User: The target is DinB, a bacterial damage-inducible protein, and the binder is a 77-residue minibinder.

Target sequence: MNDRSLLEQALEAWRVNNAINLNLVNAIPKKGFDAVPLASRGRTVAKQLAHMQKVHSGWLKYNGARLSRDARPLHRNAKLDRKRLAAAFRASGAAVDTFLRERMQSGERIKFFQGKPIRWMCYLIAHDSHHRGQIALALKQNGMRLPDKVALGRIWYPWYGGDF

Starting binder: DFFDFFFDFDDDSAVDLAIFIIFNYGDFSEDDEEDEDELLDFILDVLEKNKGNPELVKLIIELLDDFDIDFDPVLER

Backbone model:
């Protein structure tokens, strides 16, 4: 059987997006996490990554999901290094995956997004991609431009059918 | 006021909008303190209108803290 259910296709799209987040975290040089966009008040690359994870976890909390320790929103005093951010994305990504499966299987509506889990998933993907673009620009502005093999091979190619 | 467009929402929609604002707060208030105050006023109005639902109020306050939004809700209670 070559057809995949709508649920399986949605879960795969979310997993591709989260793999891209992990690929980005792993590609940023150590100094890159402290890079600040031009004319910003200090919204570092690390803080933008943490914000992305907080949005994953915040929507889950708003919908009553119980979160494991690593899936909880990153604390304001957390050290935002590669290891911590990767663990956070791995956990919030898995929690979103579990939540999507549960709500699409049960038919229970989610809060906001007209109750529609796929609309919410697309919002999370769009929001993550929005911040990934800001992060790539901040890195470039600070002399740490992501090389083409990362930008094409790790960020974009997974959408096109590459392993993720 | 800045949110007059949104004030025609019913009570459930206003809560959803407050949650959306919390999650995107930094993007809205990046370099304009006047916009920051207006966003906080809307959230405080939502909290006041829902003070009879302590579980919801507690959740909103937790989300404000999670997103590094500092305000003193005691002034509104």
């Amino acid at each position: 059987m070559n057809d995949r259910s709508l649920l399986e296709q949605a879960l795969e799209a979310w997993r591709v997006n989260n793999a891209i987040n992990l690929n980005l975290v792993n590609a940023i040089p150590k100094k890159g996490f402290d890079a600040v966009p031009l004319a910003s008040r200090g919204r570092t690359v690390a803080k933008q990554l943490a914000h992305m994870q907080k949005v994953h976890s915040g929507w889950l909390k708003y919908n009553g999901a119980r979160l494991s320790r690593d899936a909880r929103p990153l604390h304001r005093n957390a050290k935002l290094d590669r290891k911590r951010l990767a663990a956070a994305f791995r956990a919030s990504g898995a929690a979103v995956d579990t939540f999507l499966r549960e709500r699409m299987q049960s038919g229970e509506r989610i809060k906001f997004f007209q109750g529609k889990p796929i609309r919410w998933m697309c919002y999370l993907i769009a929001h993550d991609s929005h911040h990934r673009g800001q992060i790539a620009l901040a890195l470039k502005q600070n002399g740490m431009r992501l090389p083409d093999k990362v930008a094409l091979g790790r960020i974009w190619y997974p959408w096109y059918g590459g392993d993720f | 006021d800045f949110f007059d467009f949104f004030f025609d929402f019913d009570d459930d929609s206003a809560v959803d909008l407050a949650i959306f604002i919390i999650f995107n707060y930094g993007d809205f208030s990046e370099d304009d303190e006047e916009d920051e105050d207006e966003l906080l006023d809307f959230i405080l109005d939502v909290l006041e209108k829902n003070k009879g639902n302590p579980e919801l109020v507690k959740l909103i306050i937790e989300l404000l803290d999670d997103f590094d939004i500092d305000f003193d809700p005691v002034l509104e209670r």

What is the site like?

Reply: The target's helices present aromatic and nonpolar residues such as V55, W59, Y62 and Y123, alongside histidines H51, H127 and H131 and lysines K54 and K61. Its loops add F112 and arginines R41, R43 and R76. The binder meets them mainly with helices 2 and 4. All structures and binding effects here are computed predictions, not laboratory measurements.

User: With the starting binder as the baseline, what happens when it takes the swaps E30D and D72E?

Reply: E30, in helix 2, forms a salt bridge with the target's R43 and a backbone hydrogen bond to R41, while loop residue D72 has no lasting contact. The candidate ranks about level, so the baseline stays. D30 only grazes the target's S40 and R43, and E72 remains unengaged, suggesting that salt bridge is dispensable.

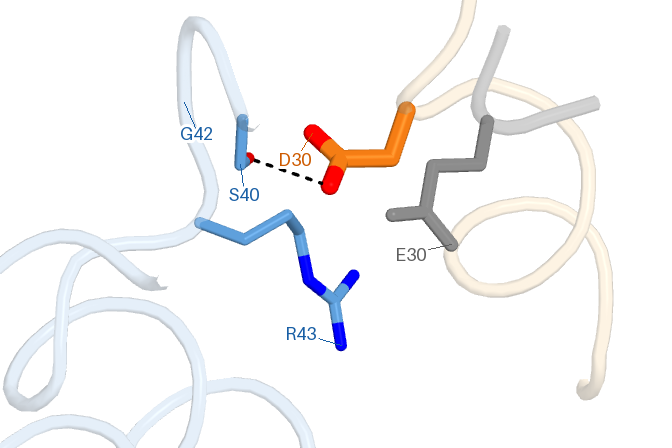
E30D near the target's S40, G42 and R43, with the old side chain gray, the new one orange and target residues blue. Dashes in these pictures mark polar contacts in a single prediction; the description keeps to bonds found in a majority of the models.

User: What about F23L, L63I and F67L?

Reply: F23, in helix 2, rests on the target's G58 and W59. In helix 4, L63 lies against the target's K61, and F67 against K54 and V55. Together the swaps are computed to be unfavorable. L23 keeps its partners, but I63 hardly reaches the target and L67 loses V55. Thinner helix 4 packing may be responsible.

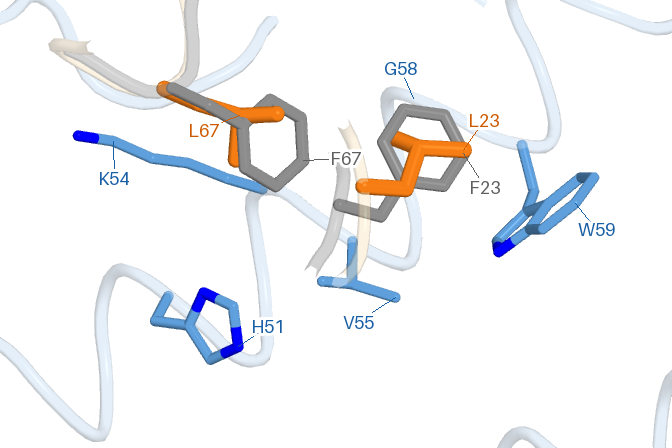
F23L and F67L with the target's K54, V55, G58 and W59.

User: And E30D alone?

Reply: It replaces the glutamate that meets the target's R41 and R43, and is predicted to be harmless, with no gain. The shorter D30 hydrogen bonds to the target's S40, perhaps trading one polar contact for another.

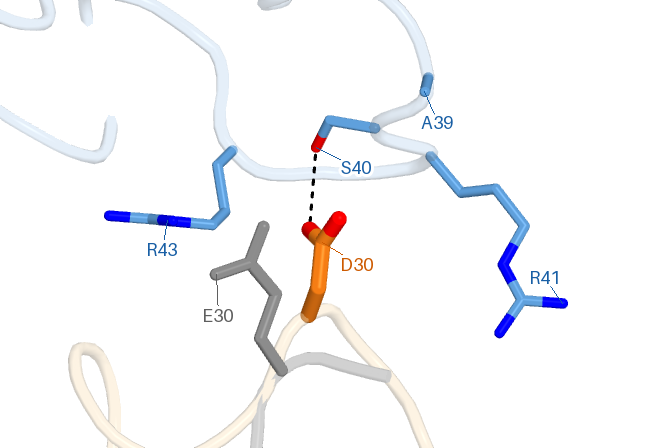
E30D beside the target's S40, R41 and R43.

User: How do F23E and F67W fare?

Reply: These phenylalanines cover the target's G58 and W59, and K54 and V55, respectively. The candidate is far less likely to bind, by the model, and has no reliable placement. Burying a charge on a nonpolar patch could be costly, as could fitting in a bulky tryptophan.

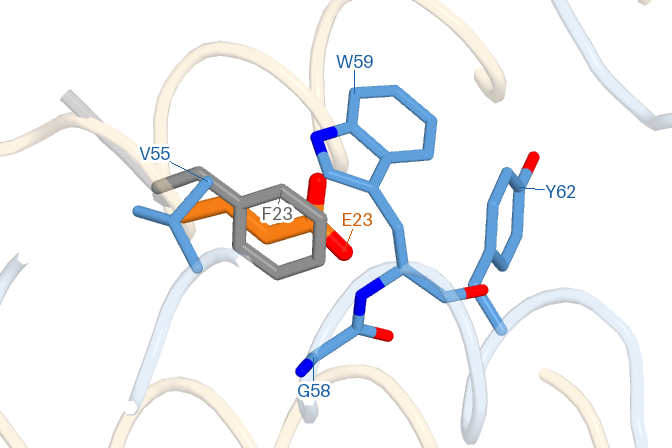
F23E, overlaid on the baseline pose, with the target's V55, G58, W59 and Y62.

User: What do V15L and D66R do?

Reply: V15, in helix 2, brushes the target's Y62. D66, in helix 4, pairs with the target's K61, lies against P73 and makes a backbone hydrogen bond to K54. This candidate ranks lower. L15 has no steady partner, and R66 keeps P73 and bonds to the target's S57 but loses both lysines. A positive charge among lysines is a plausible liability, though the swaps are not separated.

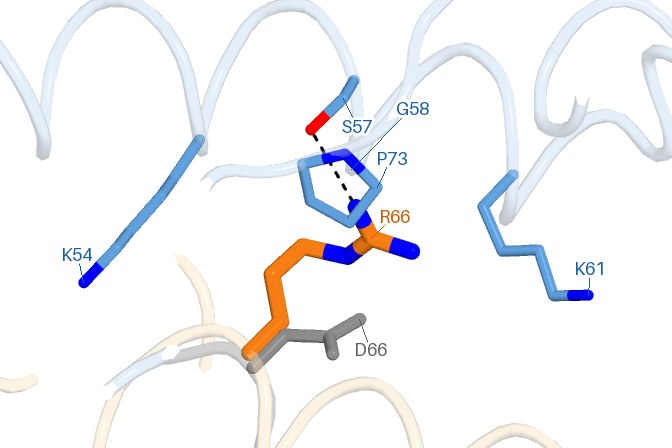
D66R among the target's K54, S57, K61 and P73.

User: What about F23I, N24H and E34S?

Reply: F23 sits on the target's G58 and W59, its neighbor N24 skims Y123 and H127, and loop residue E34 has no steady contact. The combination is computed to be favorable and becomes the baseline. I23 adds the target's V55 to its partners, while H24 hydrogen bonds to Y123 and presses against it and H127. S34 stays free. The binder's F20 also gains the target's W59. A closer fit along helix 2 probably helps, but no swap can take sole credit.

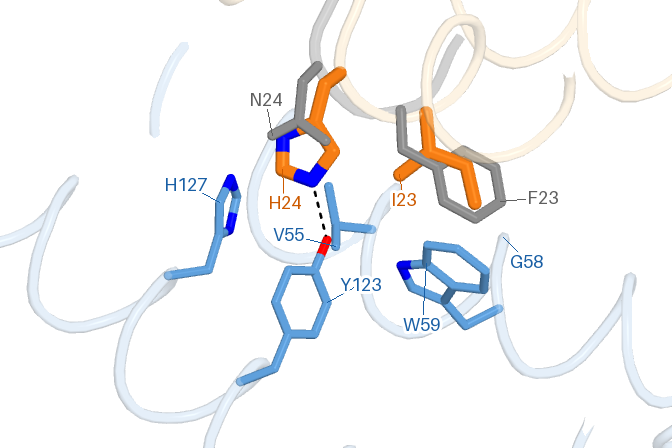
F23I and N24H with the target's V55, G58, W59, Y123 and H127.

User: What does E30D do on this baseline?

Reply: E30 now just leans on the target's R43. The ranking is essentially unchanged, so the swap is not kept. D30 hydrogen bonds to the target's S40 and the backbone of R41, but added bonds on a loop may only replace those made with water.

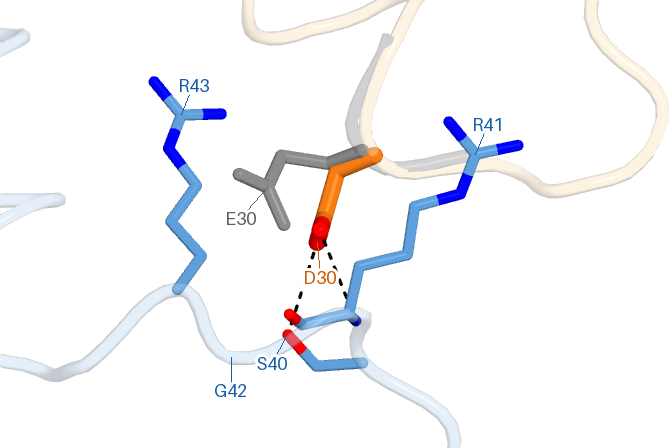
E30D against the target's S40, R41 and R43.

User: How about I19A and G26S?

Reply: Both are in helix 2, where I19 contacts the target's W59 and Y62, and G26 scarcely meets R43. The candidate ranks higher and is the new baseline. A19 retains Y62, S26 hydrogen bonds to R43, and the binder's D16 gains a bond to the backbone of the target's F112. The smaller alanine may let the helix settle, or the serine hydroxyl may supply the benefit.

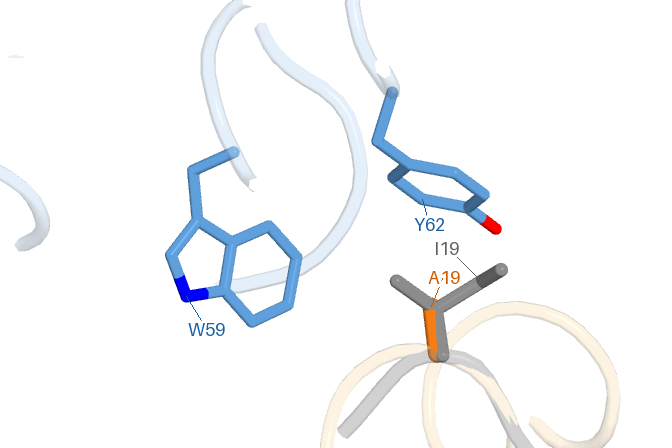
I19A beside the target's W59 and Y62.

User: And F9Q with D68G?

Reply: Both lie in loops. F9 has no regular partner, while D68 forms salt bridges with the target's K54 and R76. The pair is predicted to be harmless, but no better, and the baseline stands. Q9 stays unengaged and G68 merely grazes R76. Nearby binder aspartates may provide enough negative charge.

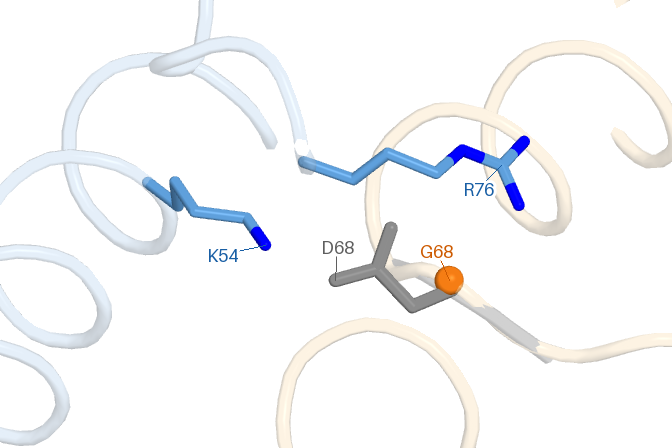
D68G with the target's K54 and R76.

User: What about F9V and L17M?

Reply: F9 makes no lasting contact, and L17, in helix 2, only brushes the target's F112. This candidate ranks about the same and is set aside. V9 stays clear of the target, while flexible M17 settles against F112, apparently adding little.

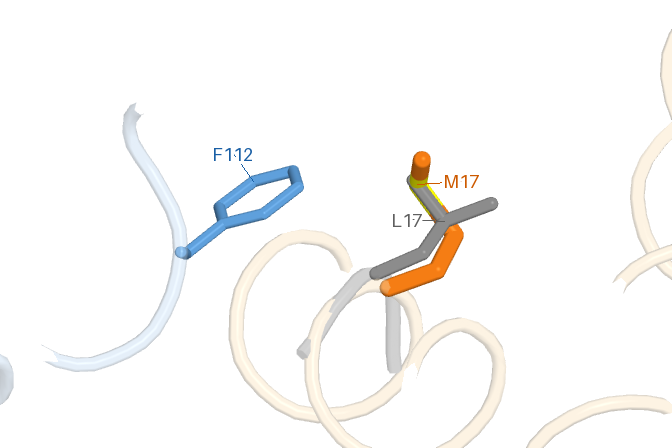
L17M next to the target's F112.

User: How do D27E, E62A and D65K fare?

Reply: D27, in helix 2, pairs with the target's R43 and hydrogen bonds to H51, H127 and H131. In helix 4, E62 and D65 form salt bridges with the target's K61 and R76, respectively. The change is computed to be neutral, leaving the baseline in place. E27 still bonds to H51 and H127, but all those salt bridges disappear. Keeping an acid at the histidines may matter more.

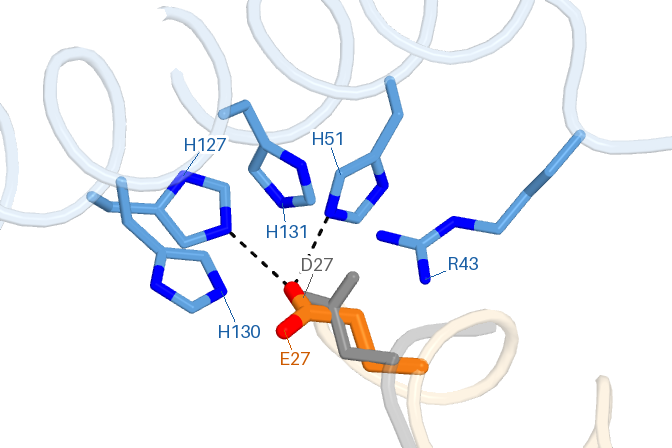
D27E among the target's R43, H51, H127 and H131.

User: What happens with S26A and D68G?

Reply: S26 hydrogen bonds to the target's R43, and D68 pairs with K54 and R76. The swaps are predicted to be harmful. A26 and G68 make only glancing contact, and the binder's D66 loses its backbone bond to K54. Since D68G is tolerated alongside F9Q, suspicion falls on the missing serine hydroxyl, though the losses may compound.

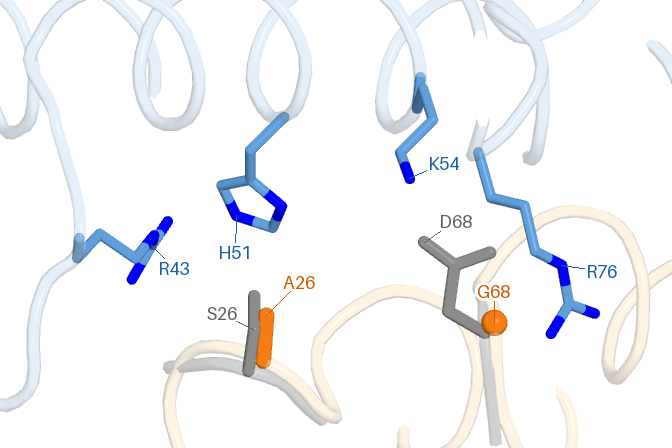
D68G and S26A with the target's R43, H51, K54 and R76.

User: And D16P with D27Y?

Reply: D16, in helix 2, hydrogen bonds to the target's Y62 and the backbone of F112, while D27 engages R43 and the histidines. The candidate ranks far lower, and the model cannot place it with confidence. Proline lacks a backbone hydrogen to donate, and tyrosine puts a large neutral ring where a small acid sits. Either could disrupt the fit.

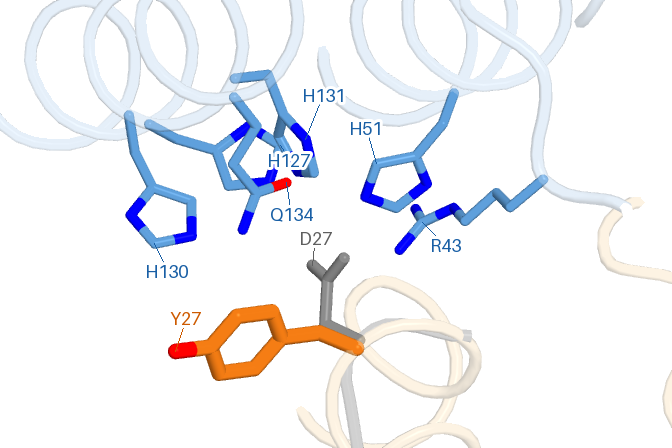
D27Y, overlaid on the baseline pose, with the target's R43, H51, H127 and H131.

User: What about D66N and F67L?

Reply: D66 meets the target's K54, K61 and P73, and F67 rests on K54 and G58. This pair is computed to be strongly unfavorable. N66 keeps only P73, L67 hardly reaches K54, and the binder's D68 loses its salt bridge to the target's R76. Removing a charge and a ring together probably loosens this end of helix 4.

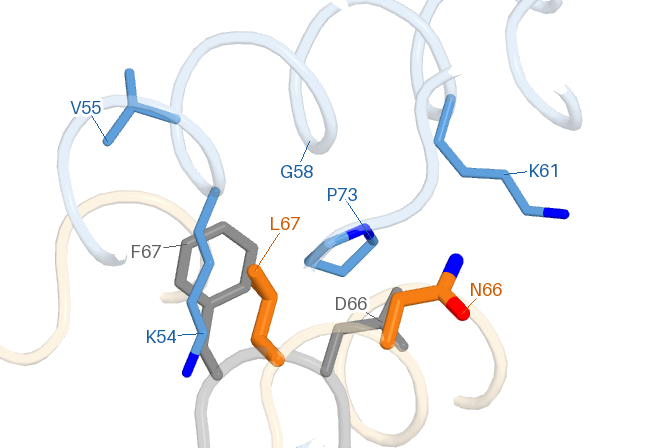
D66N and F67L with the target's K54, G58, K61 and P73.

User: What does D66A do by itself?

Reply: It removes the acid that pairs with the target's K61 and sits by K54 and P73. The candidate is less likely to bind, by the model. The binder shifts, leaving A66 against the target's K61 and Y62, and distant D16 loses its bonds to Y62. This lone swap suggests D66 helps position the whole binder.

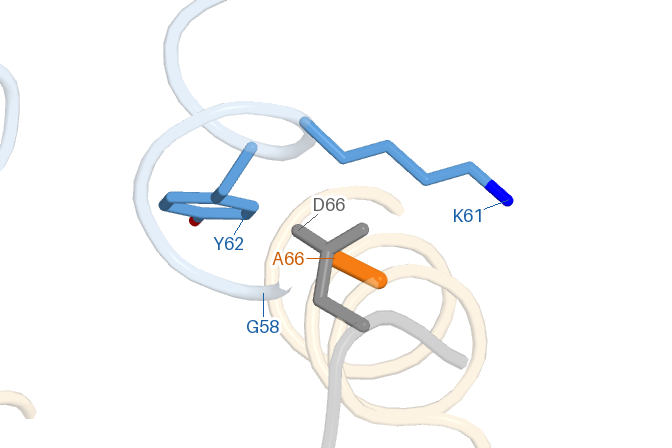
D66A, with the old binder overlaid on the new pose, beside the target's G58, K61 and Y62.

User: How about S26W, D27N and L63W?

Reply: S26 and D27 both engage the target's R43, D27 also bonds to the histidines, and L63 lies on G58 and Y62. The set is predicted to be very harmful, and no dependable binding arrangement emerges. The tryptophans may crowd the interface, while asparagine removes the charge at 27, but their effects cannot be untangled.

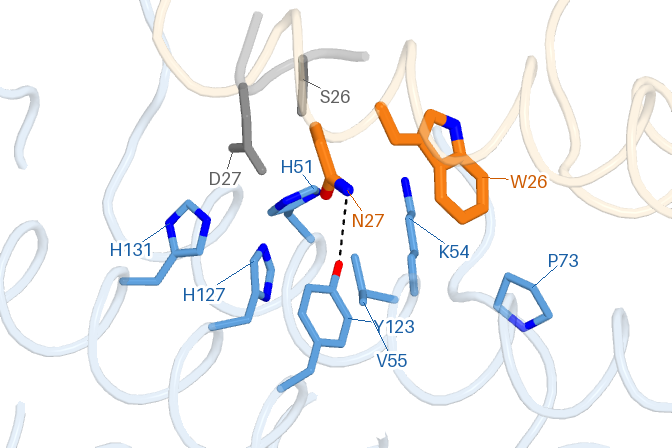
D27N and S26W near the target's H51, K54, H127 and H131.

User: And E30D on the present baseline?

Reply: Here E30 has no steady contact. Once again the candidate ranks level and is not kept. D30 bonds to the target's S40 and the backbone of R41, so extra contacts at this position seem to count for little.

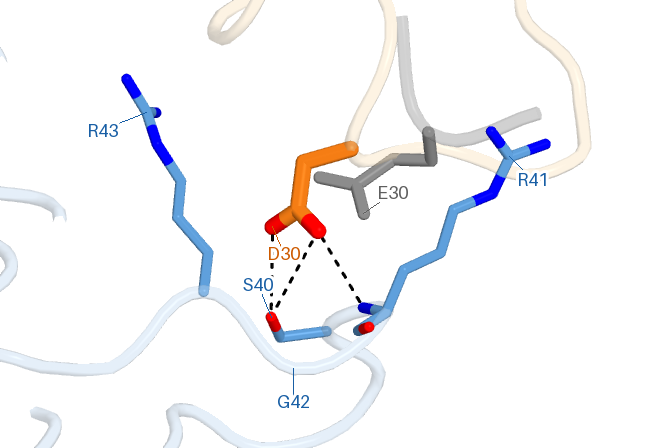
E30D alongside the target's S40, R41 and R43.

User: What about F67H?

Reply: F67 lies against the target's K54 and G58. The swap is computed to be favorable and is carried forward. H67 touches only K54, while the binder's S26, S29 and E30 gain contacts with the target's H51, R41 and S40, respectively. A smaller polar ring may suit the lysine, but the contacts do not clearly explain the gain.

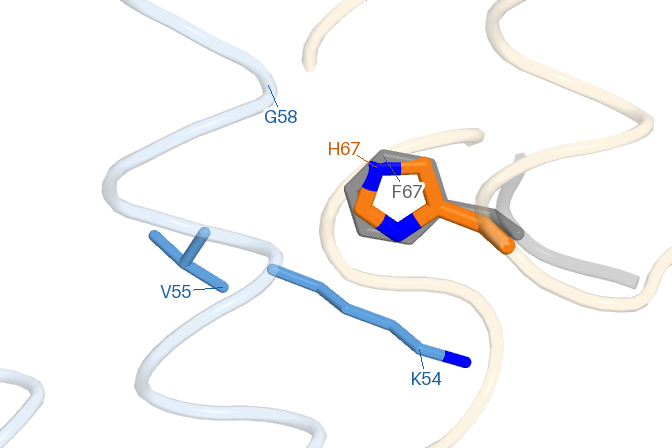
F67H with the target's K54, V55 and G58.

User: Which design is best overall?

Reply: The one carrying I19A, F23I, N24H, G26S, E34S and F67H. It ranks far higher than the start, and its predicted interface is confident.

Final binder: DFFDFFFDFDDDSAVDLAAFIIIHYSDFSEDDESDEDELLDFILDVLEKNKGNPELVKLIIELLDDHDIDFDPVLER

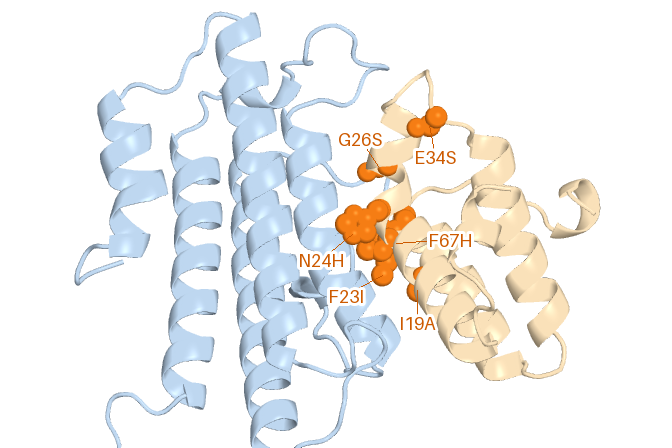
The final complex, with the target pale blue, the binder pale orange and side chains that differ from the start as orange spheres.

User: So what does this target want from a binder?

Reply: The predictions favor compact nonpolar side chains on helix 2, with A19 and I23 joining F20 over the target's patch of V55, W59 and Y62. Polar groups flank them: D16 at the target's Y62 and F112, H24 at Y123, S26 at R43, and an acid at 27 for the histidines. Most of this evidence comes from combined swaps.

On helix 4, single swaps support aspartate at 66, facing the target's lysines, and histidine at 67. Binder positions 9, 30, 62, 65, 68 and 72 appear more forgiving.

The predictions argue against removing the acid at 66. More tentatively, they disfavor proline at 16, charge at 23, alanine at 26, neutral residues at 27, leucine at 67, and tryptophan at 26, 63 or 67.